# Sequence variants of a minibinder against a dinitrogenase iron-molybdenum cofactor biosynthesis protein

Sequence of the bacterial target: MIAIPLSKEDSTVISDLYGNAPYFALLDLSSGYFNVKENIGCGNGLETAKCVEELGAKSTIFYHMGEGVFNHLNENKVKVYSAAKTYLTIEDIYRNILNKSCKVVTKENCESLLDSGTTSCSCECDKN

Sequence of the 64-residue starting minibinder: VRPWRILPHDGGPAIYVRELPDGRYRVTLADPRRQITFDADDEAELERVIAAFERLRARLRAAQ

Backbone model:
Amino acid sequence: MIAIPLSKEDSTVISDLYGNAPYFALLDLSSGYFNVKENIGCGNGLETAKCVEELGAKSTIFYHMGEGVFNHLNENKVKVYSAAKTYLTIEDIYRNILNKSCKVVTKENCESLLDSGTTSCSCECDKN
Amino acid sequence: VRPWRILPHDGGPAIYVRELPDGRYRVTLADPRRQITFDADDEAELERVIAAFERLRARLRAAQ
């Protein structure tokens, strides 16, 4: 199961934001089925990582992610994929992972793929 | 439980579908820039939606 950050419950495109994404699509890679769940950690990168882990995700994908968030996910055995710098749909991500076109983030390559120190909380994540 | 499914398709936009409690289908057609969602319970409604998209596409091409 892969967690995909979404900016809206009905969005079909990966959010630019990870820790400030209010929703996640939980996609079962074996079936192509997905459900959308709230990010209870929205507004905080480490709380978001904990939320993803509590939702049962074995992997996740990002457009922007901080190194601290990556380290937490990696230490908890969540595989982290880097999305391209362009808009990707949920189907694009599904196909790219199944055909092994997504880049896996490791401790060896993370500095070139992660956004150091970004909070990315310039807009409100959720009003409630 | 009513998950979304990613339908196989032969090019074009992504197609996502889920069943509604009353047995109808909710369908989202999406590409990276836009999405359209509609509910379908028979072929006549689907054909009306297709016709509306054809009119929209013709207007967009005329605006080029």

The site on the target combines a strand (Gly32 to Lys37), a loop (Asp10 to Val13), and a second loop bearing Tyr87 and Thr89 that leads into a helix with Ile90, Glu91 and Tyr94. The binder's first strand pairs with the target strand, and its other strands and loops cover the neighboring surface.

All structures and outcomes here come from computation, and no affinity is measured. Each mutant is made from, and compared with, the best design so far, called the incumbent. All substitutions are in the binder.

## 1. Tyr16→Trp

What happens when Tyr16→Trp enlarges an aromatic side chain on the binder's second strand?

Predicted affinity falls sharply. Tyr16 rests against target Thr12, Phe34, Ile90 and Glu91 and hydrogen-bonds to the Glu91 backbone, whereas the mutant cannot be placed reliably on the target. Tryptophan is bulkier and lacks the hydroxyl, so it probably cannot reproduce that fit. The starting design remains the incumbent.

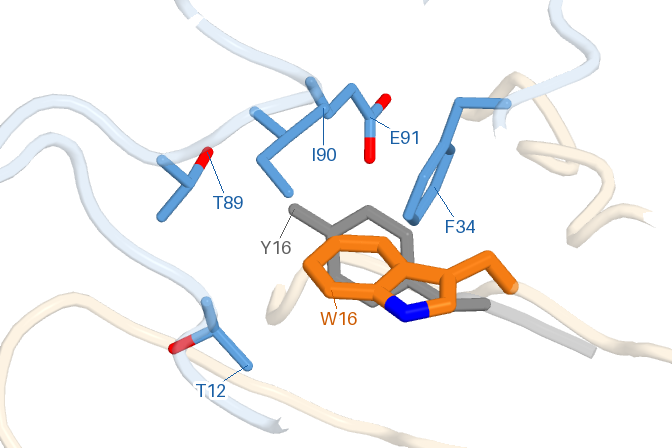
Tyr16→Trp, with the old side chain in gray, the new one in orange, and target Thr12, Phe34, Thr89, Ile90 and Glu91 in blue. Dashes in these pictures mark polar contacts in a single prediction; only those that persist from model to model count as bonds in the text.

## 2. Val1→Gln

How does the design respond to Val1→Gln at its N-terminus?

Predicted binding is improved, and this mutant becomes the incumbent. Val1 only grazes target Asn35, while Gln1 brushes both Asn35 and Lys37. A longer, polar side chain may suit these polar strand residues better, although the contacts are light.

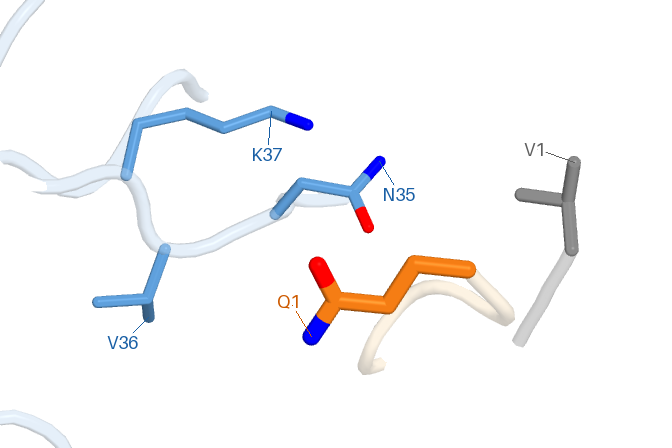
Val1→Gln beside target Asn35, Val36 and Lys37.

## 3. Gln1→Ser and Gln35→Leu

What follows from combining Gln1→Ser at the terminus with Gln35→Leu on the fourth strand?

Predicted binding is greatly reduced, so both glutamines stay. In the incumbent, Gln1 lightly meets target Asn35 and Lys37, and Gln35 hydrogen-bonds to target Thr12 and the backbone of target Asp10. The mutant has no dependable bound arrangement. Leucine's side chain cannot form hydrogen bonds, which is a plausible cause, but the pair does not separate the two effects.

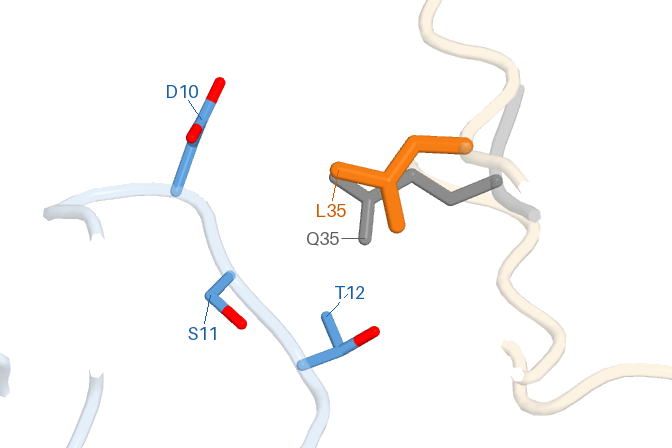
Gln35→Leu beside target Asp10, Ser11 and Thr12.

## 4. Asp31→Phe and Arg33→Glu

How does a mutant fare with Asp31→Phe on the third strand and Arg33→Glu in the following loop?

Its predicted affinity is far lower, and the incumbent stands. Asp31 has only marginal contact with target Val13 and Thr89, as does Arg33 with target Tyr87, yet the mutant's position on the target becomes uncertain. Such light contacts do not explain the loss. The added bulk or altered charges might disturb the turn that holds binder Pro32 against target Tyr87 and Thr89.

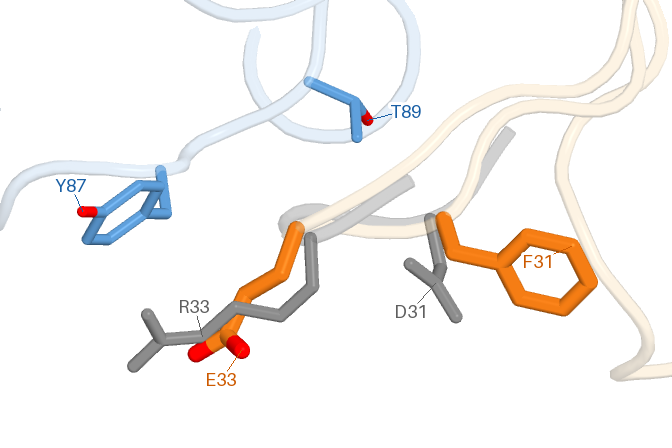
Asp31→Phe and Arg33→Glu near target Tyr87 and Thr89.

## 5. Trp4→Leu

What is the effect of Trp4→Leu, which puts a smaller hydrophobic residue on the first strand?

Predicted affinity falls steeply, and Trp4 is kept. The tryptophan lies against target Phe34, and their backbones share a hydrogen bond. With leucine, no convincing complex emerges. Leucine could in principle make the same backbone bond, so the broad indole ring probably supplies packing that supports the strand pairing.

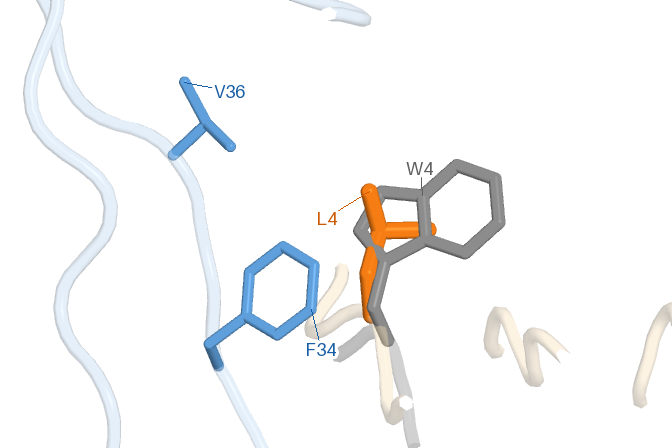
Trp4→Leu beside target Phe34 and Val36.

## 6. Tyr16→Glu

What does Tyr16→Glu do on the second strand?

It leaves predicted binding much reduced, and the incumbent is retained. Tyrosine's contacts with target Thr12, Phe34, Ile90 and Glu91 give way to a complex that cannot be modelled with confidence. Glutamate removes the ring and would bring a negative charge close to target Glu91, both likely drawbacks in this partly hydrophobic spot.

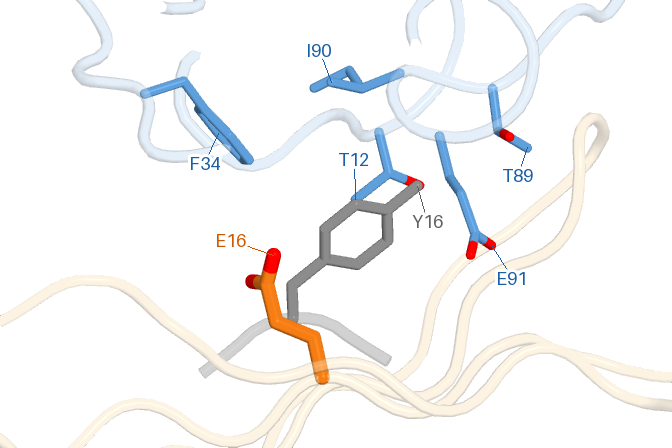
Tyr16→Glu, laid onto the earlier design's pose, with target Thr12, Phe34, Thr89, Ile90 and Glu91.

## 7. Gln1→Ala

How does Gln1→Ala at the N-terminus compare with the incumbent?

Predicted affinity is lower, so Gln1 stays. Alanine keeps a faint contact with target Asn35 but no longer reaches target Lys37. Valine shows the same pattern, which suggests that glutamine's reach or polarity is useful here.

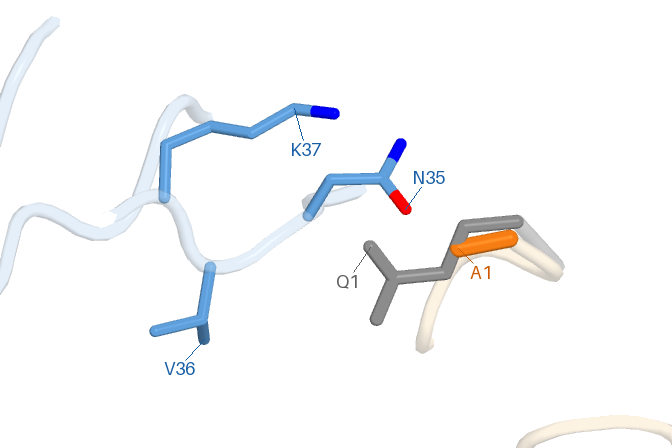
Gln1→Ala beside target Asn35, Val36 and Lys37.

## 8. Arg2→Ser and Pro8→Tyr

What comes of Arg2→Ser and Pro8→Tyr, in the loops at either end of the first strand?

Predicted affinity rises sharply, and both substitutions enter the incumbent. Ser2, like arginine before it, just skims target Asn35. Tyr8 makes a glancing contact with target Glu91, where proline has no consistent partner. Nearby, binder His9 now settles against target Tyr94. Meanwhile, binder Ile6 loses its contact with that tyrosine and its backbone hydrogen bond to target Gly32, and binder Tyr16 loses its packing against target Ile90.

These exchanges do not obviously account for so large a gain. Replacing proline may let the loop resettle, and removing arginine may ease repulsion from target Lys37, but neither substitution can be credited alone.

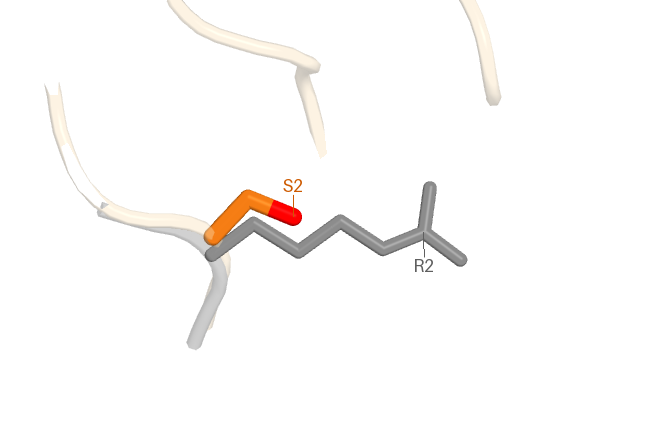
Arg2→Ser, with no target residue close enough to be drawn.

## 9. Phe38→Ala

What happens when Phe38→Ala removes a ring from the fourth strand?

Predicted binding is reduced, and Phe38 is retained. Neither residue has a persistent contact with the target, so the interface offers no direct explanation. The phenylalanine may help pack the binder's own fold and hold its sheet in shape.

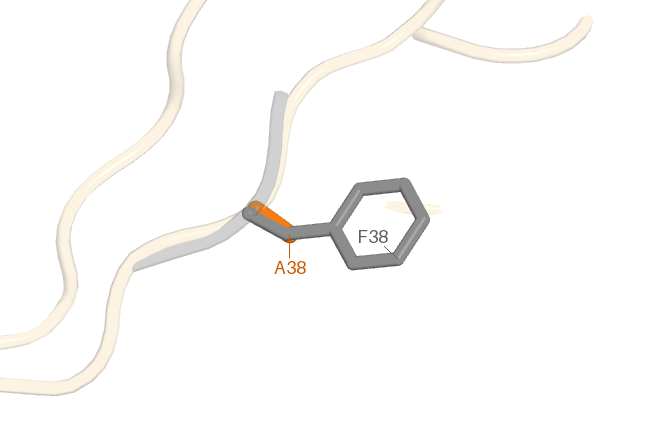
Phe38→Ala, with no target residue near enough to show.

## 10. Tyr8→Lys and Asp31→Met

Where does predicted affinity go with Tyr8→Lys in the loop after the first strand and Asp31→Met on the third?

It falls a long way, and neither substitution is kept. Lys8 grazes target Glu91 much as tyrosine does, while Met31 adds target Thr12 to aspartate's light contacts with Val13 and Thr89. Binder Ile6 regains its backbone bond to target Gly32 and its packing with Tyr94, and binder Tyr16 gains a hydrogen bond to the backbone of target Ile90.

However, binder Pro32 no longer nestles against target Thr89, and binder Gln35 loses its bond to the backbone of target Thr12. Those losses may outweigh the gains, though the share due to each substitution is unknown.

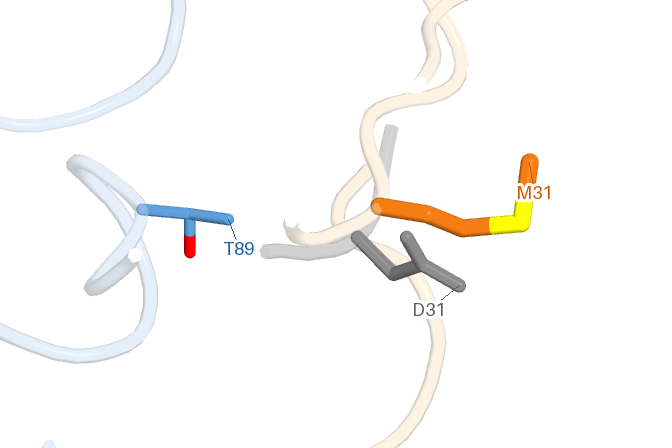
Asp31→Met beside target Thr89.

## 11. His9→Met and Tyr16→Lys

What results from pairing the loop substitution His9→Met with Tyr16→Lys on the second strand?

Predicted affinity is much lower, leaving the incumbent in place. His9 leans on target Tyr94, and Tyr16 fits against target Thr12 and Phe34 while bonding to the Glu91 backbone. The mutant finds no well-defined placement. A flexible, charged lysine is probably a poor replacement for the tyrosine ring, although losing histidine may also contribute.

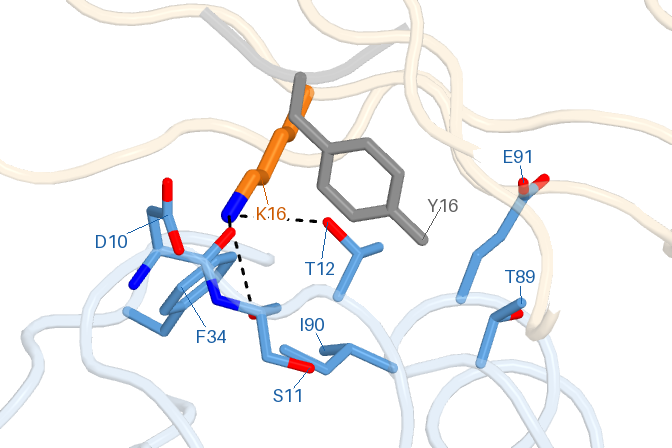
Tyr16→Lys among target residues including Thr12, Phe34, Ile90 and Glu91.

## 12. Tyr16→Trp

How does Tyr16→Trp fare now that the incumbent carries Gln1, Ser2 and Tyr8?

Predicted binding is again greatly reduced, and tyrosine stays. Its packing with target Thr12 and Phe34 and its bond to the Glu91 backbone have no reliable counterpart, because the mutant's docking is uncertain. The same result in two backgrounds suggests a local mismatch of shape or hydrogen bonding.

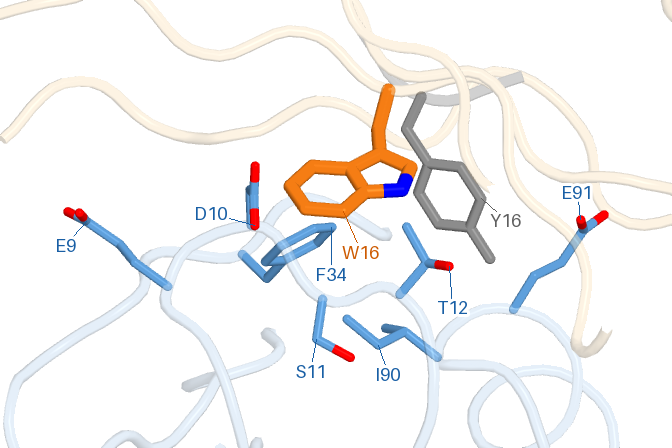
Tyr16→Trp with nearby target residues including Asp10, Thr12, Phe34 and Glu91.

## 13. Tyr16→Gln

What if Tyr16→Gln places a neutral, polar side chain at this position?

A large fall in predicted affinity follows, so the incumbent holds. Glutamine could in principle replace tyrosine's hydrogen bond to the backbone of target Glu91, but it has no ring to lay against target Thr12 and Phe34, and no trustworthy complex is obtained. The ability to hydrogen-bond appears insufficient by itself.

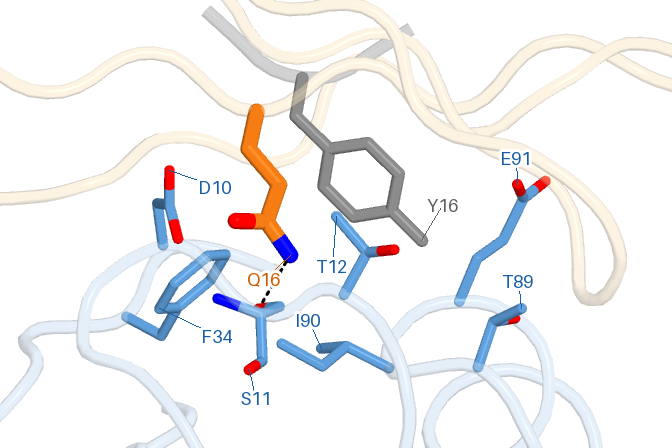
Tyr16→Gln among target residues including Thr12, Phe34, Thr89 and Glu91.

## 14. Gln35→Arg

What does Gln35→Arg, which adds a positive charge to the fourth strand, do to predicted binding?

Predicted binding is strongly reduced, and Gln35 is kept. Glutamine hydrogen-bonds to the backbones of target Asp10 and Thr12 and to the Thr12 side chain. Arginine keeps the bond to the target Asp10 backbone, lies against that residue and forms a salt bridge with it, but loses the bonds to Thr12. Elsewhere, the binder's own Asp10 gains a backbone hydrogen bond to target Glu91. The compact amide's fit to Thr12 seems to be worth more than the new charge pair.

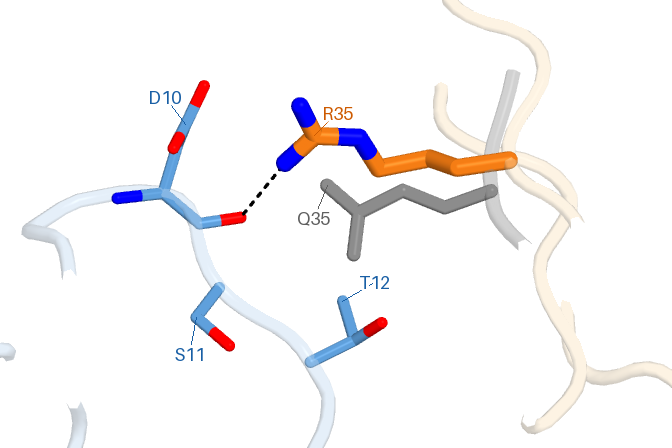
Gln35→Arg beside target Asp10, Ser11 and Thr12.

## 15. Thr28→Ile

How does the design respond to Thr28→Ile on the third strand?

Predicted affinity is higher, making this mutant the incumbent. Threonine scarcely reaches target Thr12, whereas isoleucine sits against it. Isoleucine retains the β-branching that suits a strand and adds nonpolar surface, which probably improves the fit to this target loop.

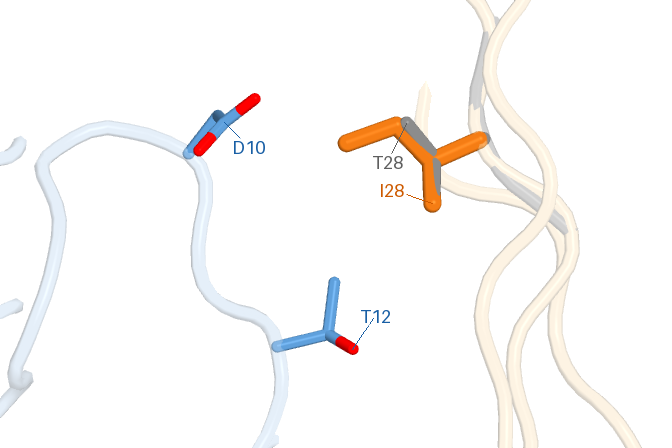
Thr28→Ile beside target Asp10 and Thr12.

## 16. Ile6→Val and Tyr16→Ile

What is the combined effect of Ile6→Val on the first strand and Tyr16→Ile on the second?

Predicted affinity falls heavily, and neither substitution is carried forward. In the incumbent, Ile6 contacts target Phe34 and Glu91, while Tyr16 covers target Thr12 and Phe34 and bonds to the Glu91 backbone. The mutant cannot be positioned with any certainty. Both substitutions shrink side chains around Phe34, and the other mutants at position 16 make the loss of tyrosine a likely contributor, but valine's effect is not isolated.

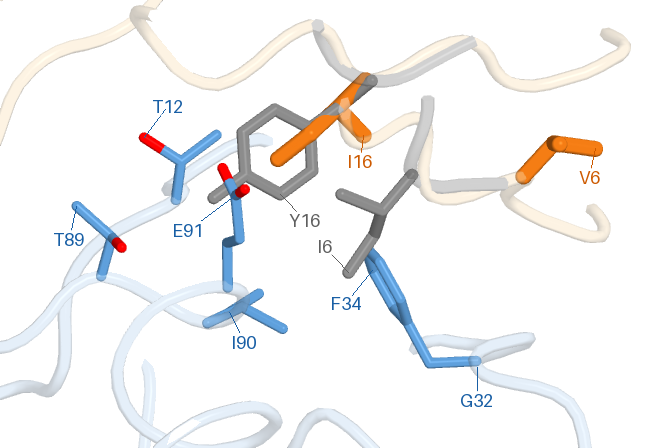
Tyr16→Ile and Ile6→Val with target Thr12, Gly32, Phe34, Thr89, Ile90 and Glu91.

## The best design

The best design of the series carries Val1→Gln, Arg2→Ser, Pro8→Tyr and Thr28→Ile. Its predicted affinity is far higher than that of the start, and its interface is modelled with confidence.

Final sequence: QSPWRILYHDGGPAIYVRELPDGRYRVILADPRRQITFDADDEAELERVIAAFERLRARLRAAQ

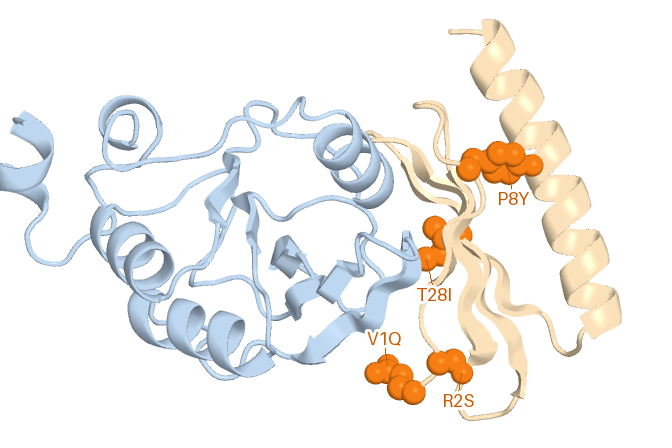
The whole final complex, with the target in pale blue, the binder in pale orange, and side chains that differ from the start as orange spheres.

## What this target wants from a binder

The predictions favor particular aromatic residues around target Phe34: tryptophan at binder position 4, where the backbones pair, and tyrosine at 16, which also meets target Thr12 and bonds to the Glu91 backbone. At the target's Asp10 to Thr12 loop, they favor a hydrogen-bonding glutamine at binder position 35 and a nonpolar isoleucine at 28.

The modelled interface also places binder Pro3 and Arg5 against target Tyr33, binder Ile6 against Phe34 and Glu91, and binder His9 against Tyr94. Binder Asp10 and Ala14 meet target Glu91, binder Ala30 meets Thr12, and binder Pro32 meets Tyr87 and Thr89. None of these binder positions is varied alone. At the binder's edge, the predictions prefer glutamine at 1, and Ser2 with Tyr8 as a pair.

They disfavor tryptophan, glutamate or glutamine at binder position 16, leucine at 4, and arginine at 35 despite its salt bridge. They also disfavor trimming binder Phe38 to alanine, although it lies outside the interface. The double mutants that replace binder Tyr16, Asp31 or Gln35 all have much lower predicted affinity, but the case for keeping Asp31 rests on paired substitutions only.